Side-chain replacements in a minibinder against a HicA family toxin

The target, a bacterial HicA family toxin from a type II toxin-antitoxin system, has this sequence: MNFREFIKILEAHGFELKRTVGSHRRYEGTVNGRIQLVIVAYHSLGDEIRPKNLGSMIRQSGLPKRVFR

The starting design is a 93-residue minibinder: NNQKYKNMSIEEMEKEIKKQFKELEKLLEILEKLAGDDEYFQQKYDLLKEVKEDAREEAKEAISKKDKEKKEHVLDMLEFLKLIVEDLIKELQ

The target site includes strand residues R19, V21, H24, R26, R34 and Q36 through I39, loop residues G22 and S23, and helical residues K52, N53, S56, M57, R59 and Q60. It mixes nonpolar side chains with polar and positively charged ones.

Every structure and binding outcome described here is a computational prediction, not a measurement. Each variant is made from the working design, the best so far, and compared with it. Replacements are always in the binder. The starting design has no reliably predicted position on the target.

M77→Y, in the binder's fourth helix, is computed to be about neutral. A flexible nonpolar side chain becomes an aromatic ring with a hydroxyl, but neither version docks convincingly, so there are no dependable contacts to compare. M77 stays.

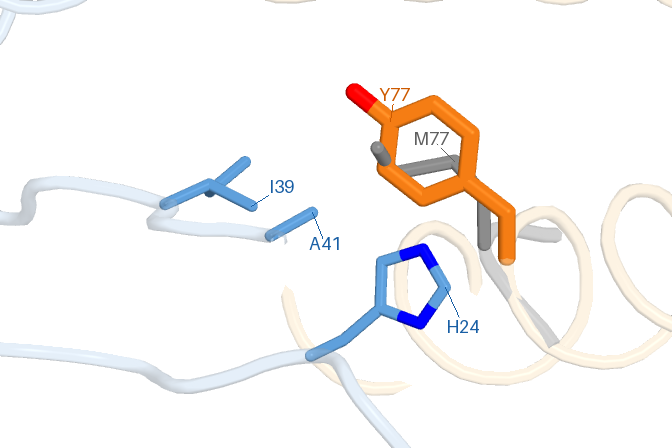
M77→Y is shown near target H24, I39 and A41, with the old side chain gray, the new one orange and target residues blue. Only one of the repeated predictions is pictured each time, with dashes for its possible hydrogen bonds; the text counts only contacts that most of the models share.

F80→E, in the same helix, is a predicted loss. It puts a negative charge in place of a hydrophobic ring. The placement of the binder is uncertain before and after, which leaves the cause open, and F80 is kept.

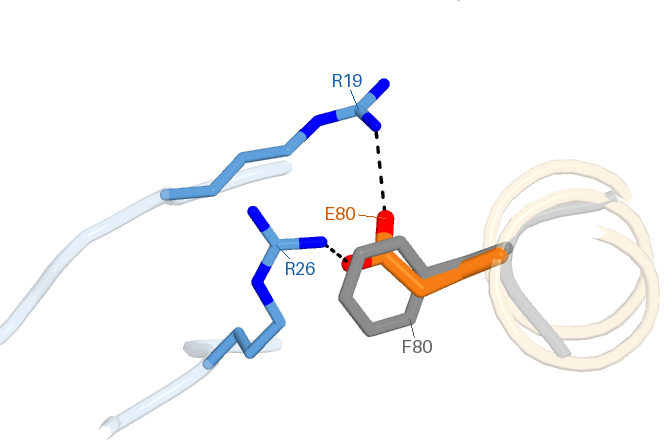
F80→E is shown with target R19 and R26, the old binder overlaid on the new pose.

L88→M, farther along the fourth helix, leaves predicted binding essentially unchanged. The exchange of similar nonpolar side chains still yields no definite binding mode. The starting sequence remains the working design.

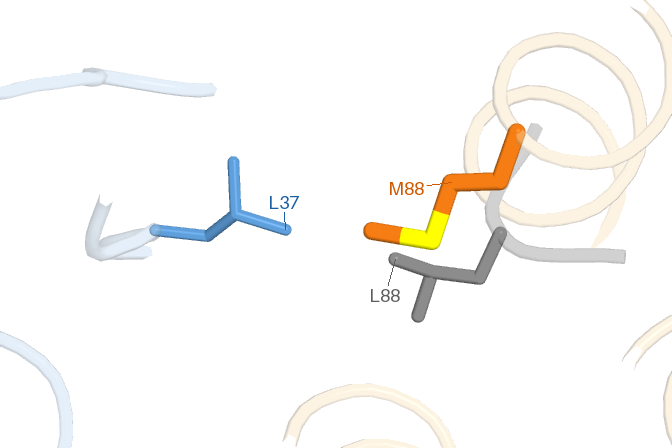
L88→M is shown with target L37.

L47→Y, in the third helix, is computed to be favorable. Where the leucine version has no settled position, Y47 lies against target L37, I39 and Q60 and forms a hydrogen bond to the backbone of I39. Tyrosine can cover a nonpolar patch while its hydroxyl reaches a polar backbone group, and that combination plausibly anchors the binder. Y47 is carried forward.

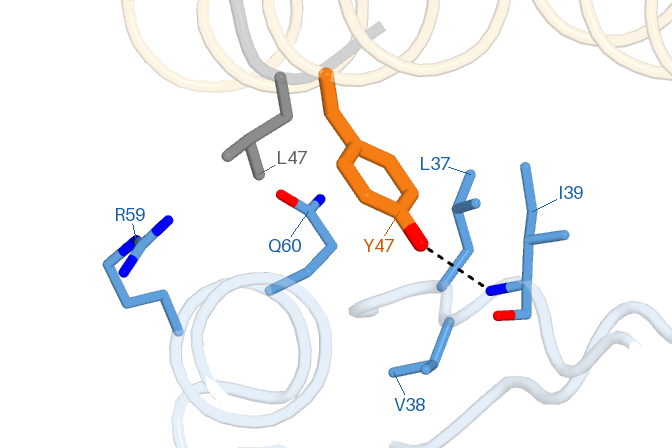
L47→Y is shown with target L37, V38, I39, R59 and Q60.

F80→M brings a large predicted gain. The phenylalanine rests against target V21, H24, R25, R26 and I39. Methionine gives up I39, keeps the others and adds R19 and T20. Nearby, binder M77 picks up I39, E79 meets V21 and I84 meets L37, although the salt bridge from binder D87 to target R19 disappears. A flexible, uncharged chain may follow this strand surface better than a rigid ring, letting the fourth helix settle closer. M80 joins the working design.

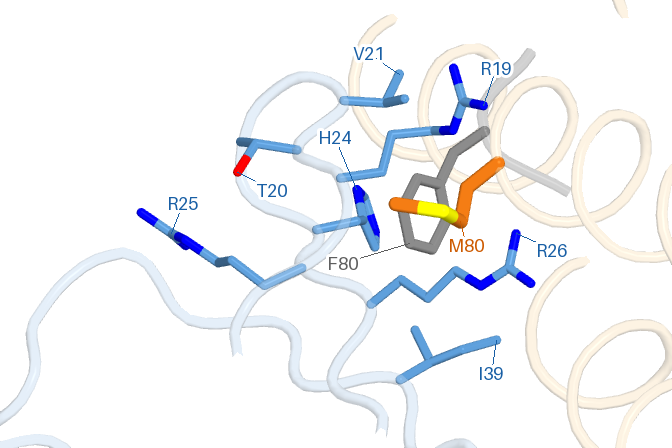
F80→M is shown with target R19, T20, V21, H24, R25, R26 and I39.

With M77→F, the design is expected to be a much weaker binder. Both side chains touch target H24 and I39, so the visible differences lie elsewhere. Binder Y47 loses its packing against I39 and M80 loses T20, while K44 gains a hydrogen bond to target Q36. The ring may be disturbing its neighbors in this arrangement of the helices. The working design keeps M77.

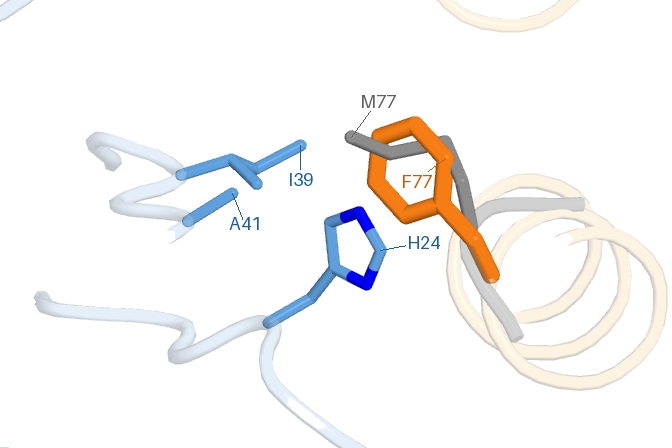
M77→F is shown with target H24, I39 and A41.

E79→V/M80→R is computed to be strongly unfavorable. Beforehand, E79 touches target V21 and M80 lies across the surface from R19 to R26. Afterward, the binder cannot be placed reliably. An arginine facing several target arginines could be repelled, but the simultaneous removal of the acidic E79 prevents assigning the loss to either replacement. Neither is kept.

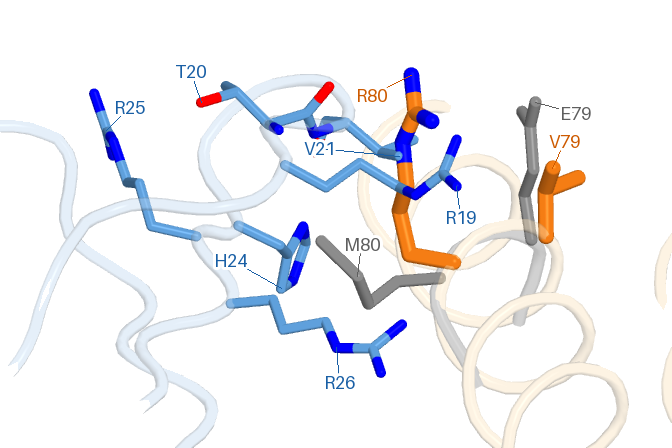
E79→V/M80→R is shown with target R19, T20, V21, H24, R25 and R26, the variant overlaid on the earlier design's pose.

D76→E, also in the fourth helix, gives a predicted loss. The side chain keeps its charge, grows by one carbon and still contacts target V21. The only other difference is a new hydrogen bond from binder K44 to target Q36, so the contacts do not account for the result. D76 stays.

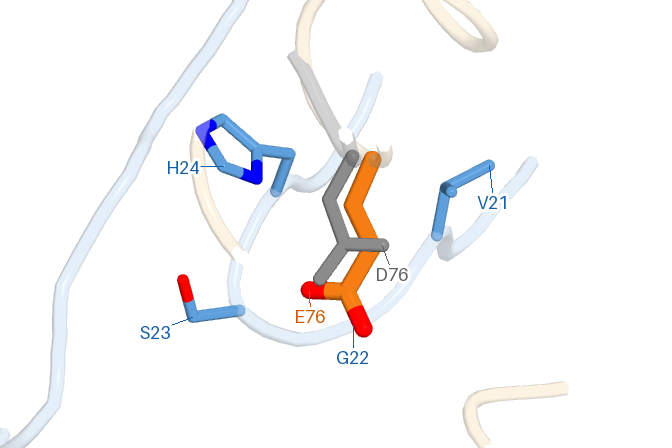
D76→E is shown with target V21, G22, S23 and H24.

L48→F, next to Y47 in the third helix, is a large predicted loss. Leucine only grazes target I39, and phenylalanine does little more, brushing L37, I39 and Q60. Meanwhile, Y47 loses its contact with L37 and its hydrogen bond to the I39 backbone. Binder K44 trades a bond to the target I35 backbone for one to Q36, and M80 gains I39. In this pose, the ring seems to unseat the tyrosine without gaining a firm hold itself. L48 is retained.

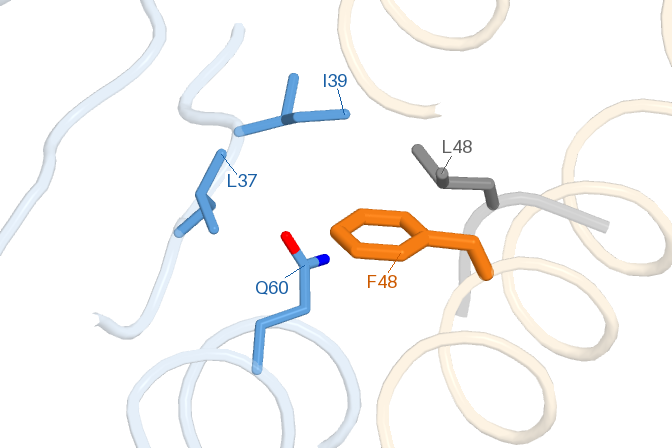
L48→F is shown with target L37, I39 and Q60.

The third-helix pair Q43→I/Y47→S is expected to make a weaker binder. Isoleucine cannot form the hydrogen bond that Q43 makes to target Q60, and it finds no lasting partner. Serine just reaches Q60, without the tyrosine's nonpolar contacts or backbone bond. Binder E50 also loses its bond to target S56, while K44 again moves from I35 to Q36 and M80 gains I39. Both replacements remove interactions, so their shares of the loss are unknown. The pair is dropped.

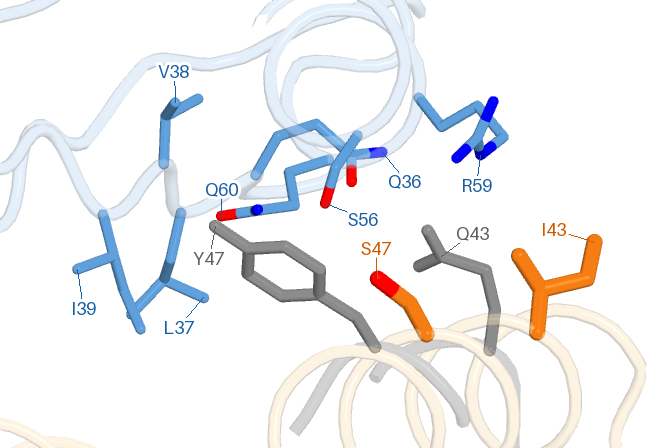
Q43→I/Y47→S is shown with target Q36, L37, V38, I39, S56, R59 and Q60.

For Y40→F/K44→E, in the same helix, the predicted loss is large. In the working design, Y40 sits against target R34 and I35, K44 sits against L37, and both form hydrogen bonds to the I35 backbone. The variant removes the tyrosine hydroxyl and reverses the charge at 44, and its docking becomes uncertain. Losing these hydrogen-bond donors is a reasonable explanation, though their effects are not separated. Y40 and K44 stay.

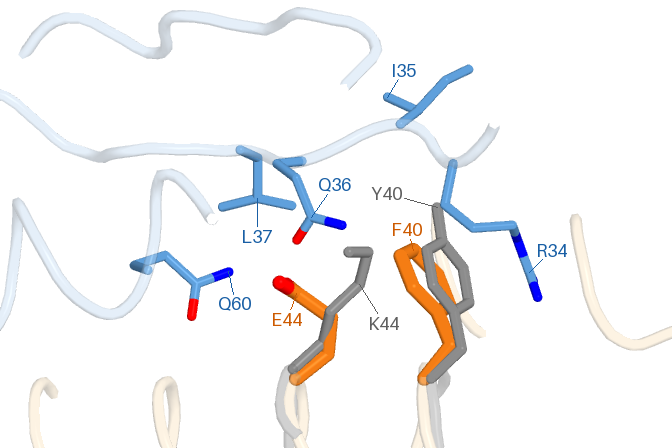
Y40→F/K44→E is shown with target R34, I35, Q36, L37 and Q60, the variant overlaid on the earlier design's pose.

V74→M/M77→F, in the fourth helix, is computed to be strongly favorable. Position 74 has no persistent target contact as either residue, and F77 touches target H24 and I39 just as M77 does. The binder as a whole shifts, however. Y40 and K44 release target I35, and K44 now forms hydrogen bonds to Q36 and Q60 while lying against Q60.

Because M77→F alone is a large predicted loss in the same background, M74 makes the difference here, perhaps by altering the binder's internal packing so that the ring can be accommodated. V74→M is not tested alone, so whether it needs F77 is unknown. Both enter the working design.

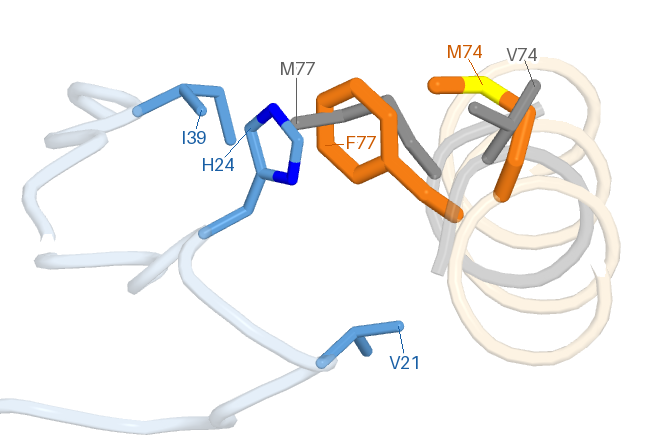
V74→M/M77→F is shown with target V21, H24 and I39, the old binder overlaid on the new pose.

Q43→Y is expected to give a much weaker binder. In the shifted pose, glutamine makes only glancing contact with target R59 and Q60, whereas tyrosine presses against both and forms hydrogen bonds to their backbone. Along the binder's third helix, though, K44 loses its packing with Q60, Y47 loses S56, and D54 loses its bond to N53. The bulky ring may improve its own contacts by levering the rest of the helix away. Q43 is kept.

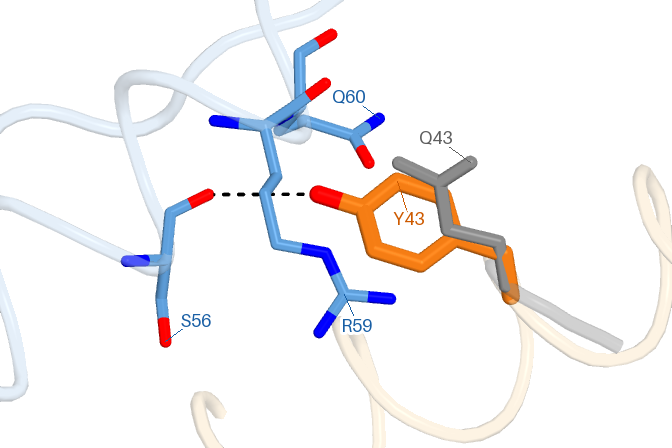
Q43→Y is shown with target S56, R59 and Q60.

E50→M, in the third helix, results in a large predicted loss. Glutamate forms a hydrogen bond to target S56, while methionine merely rests against it. The bonds from binder K44 to target Q60 and from binder D54 to target N53 also vanish. This polar face of the target helix appears to need a good hydrogen-bond acceptor more than a nonpolar chain of similar length. E50 stays.

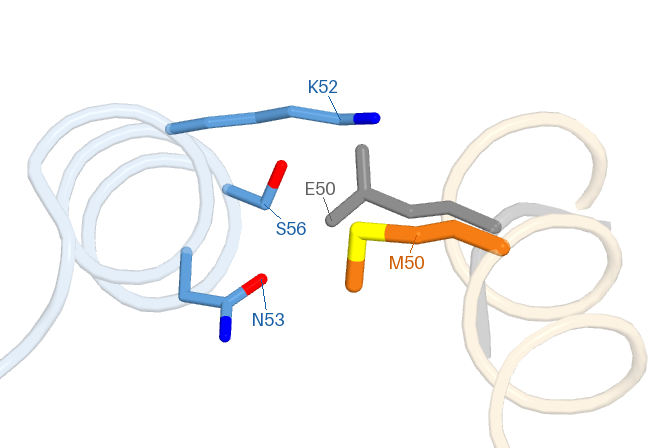
E50→M is shown with target K52, N53 and S56.

One turn farther along, D54→A is computed to be highly unfavorable. Aspartate forms a salt bridge with target K52 and a hydrogen bond with N53, and alanine holds no regular contact. Binder K44 also loses its bond to Q60, and Y47 loses S56. Binder Y40 regains the I35 backbone and V51 meets I39, but these do not compensate. The carboxylate probably helps fasten the binder to the target helix, and D54 is retained.

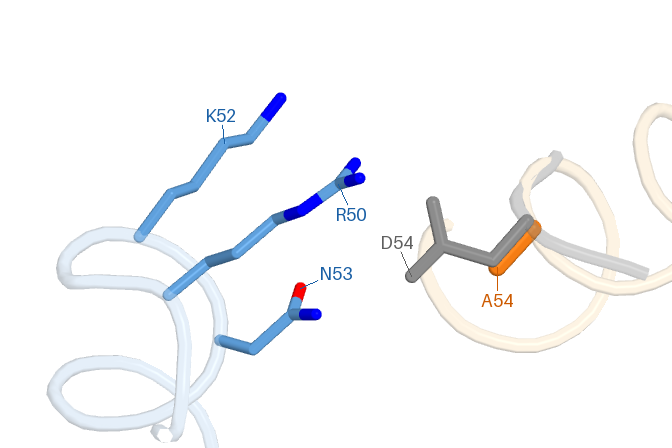
D54→A is shown with target R50, K52 and N53.

L48→F, now made with M74 and F77 in place, is a predicted gain. In this pose, leucine has no consistent target contact, while phenylalanine settles against L37. Binder K44 adds a hydrogen bond to the backbone of target Q60, and Y47 adds contact with M57. The shift appears to have made room for a ring that previously interfered with Y47, which shows how much a replacement can depend on its background. F48 is carried forward.

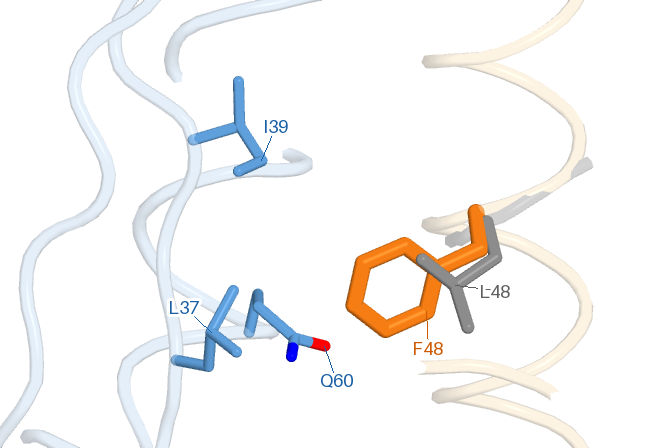
L48→F is shown with target L37, I39 and Q60.

With H73→N, in the fourth helix, the predicted loss is large. Both residues contact G22 in the target loop, and the only interaction lost is the distant bond from binder K44 to the Q60 backbone. A flat histidine ring may cover the glycine better than a small amide, but the contacts do little to explain a change of this size. H73 stays.

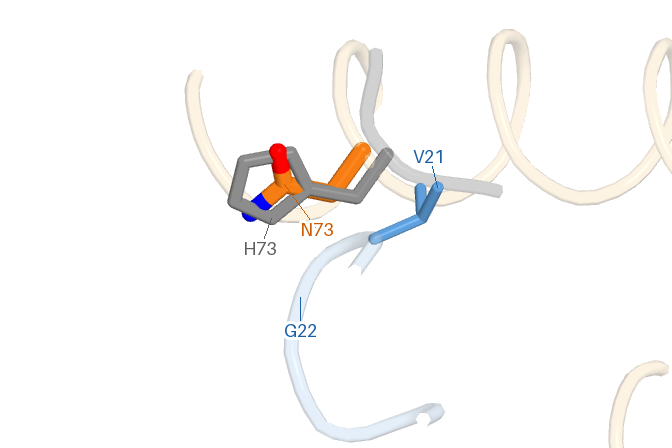
H73→N is shown with target V21 and G22.

K44→T is expected to yield a far weaker binder. Lysine forms hydrogen bonds to target Q36 and to the side chain and backbone of Q60, and it also lies against Q60. With threonine, no dependable pose remains. The short, branched side chain probably cannot span these partners, and it lacks the charged amine. K44 is kept.

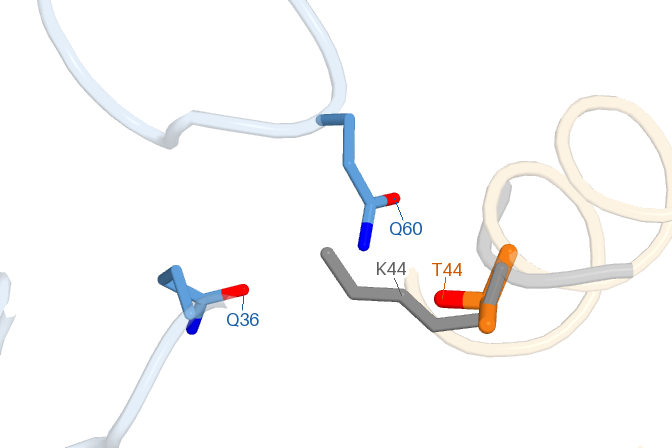
K44→T is shown with target Q36 and Q60, the variant overlaid on the earlier design's pose.

The best design overall carries L47→Y/L48→F/V74→M/M77→F/F80→M. It has a confidently predicted interface and is expected to be a much stronger binder than the start. Its sequence is: NNQKYKNMSIEEMEKEIKKQFKELEKLLEILEKLAGDDEYFQQKYDYFKEVKEDAREEAKEAISKKDKEKKEHMLDFLEMLKLIVEDLIKELQ

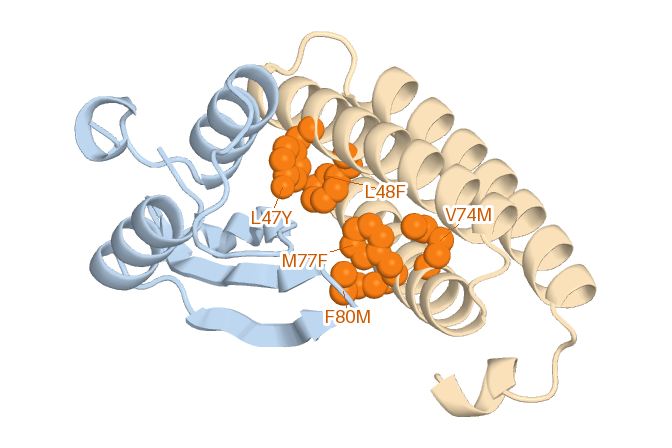
The final complex is shown with the target pale blue, the binder pale orange and the side chains that differ from the start as orange spheres.

The predictions favor a binder that covers the target's nonpolar strand surface and ties down the neighboring helix with polar side chains. On the binder's third helix, position 47 suits a tyrosine, which bonds to the target I39 backbone and lies against S56, M57 and Q60. Position 44 suits a long hydrogen-bond donor such as lysine, linking target Q36 and Q60. Acidic residues are favored at 50 and 54, facing target K52, N53 and S56. Binder Y40, Q43 and E58 add hydrogen bonds to target Q36, Q60 and H24, respectively, though E58 is never varied.

On the fourth helix, the predictions favor histidine at 73 over target G22 and flexible, uncharged methionine at 80 beside target R19, with the untested I84 against R26 and L37. Phenylalanines at 77, against H24 and I39, and at 48, against L37, are favored only in designs that also carry M74, which has no steady target contact of its own.

The changes to avoid, by these predictions, are shortening K44, removing the carboxylate at 50 or 54, replacing H73 with asparagine, lengthening D76 and, more tentatively, placing a charge at 80. A ring that adds contacts at the expense of its neighbors, as tyrosine does at 43, is also disfavored.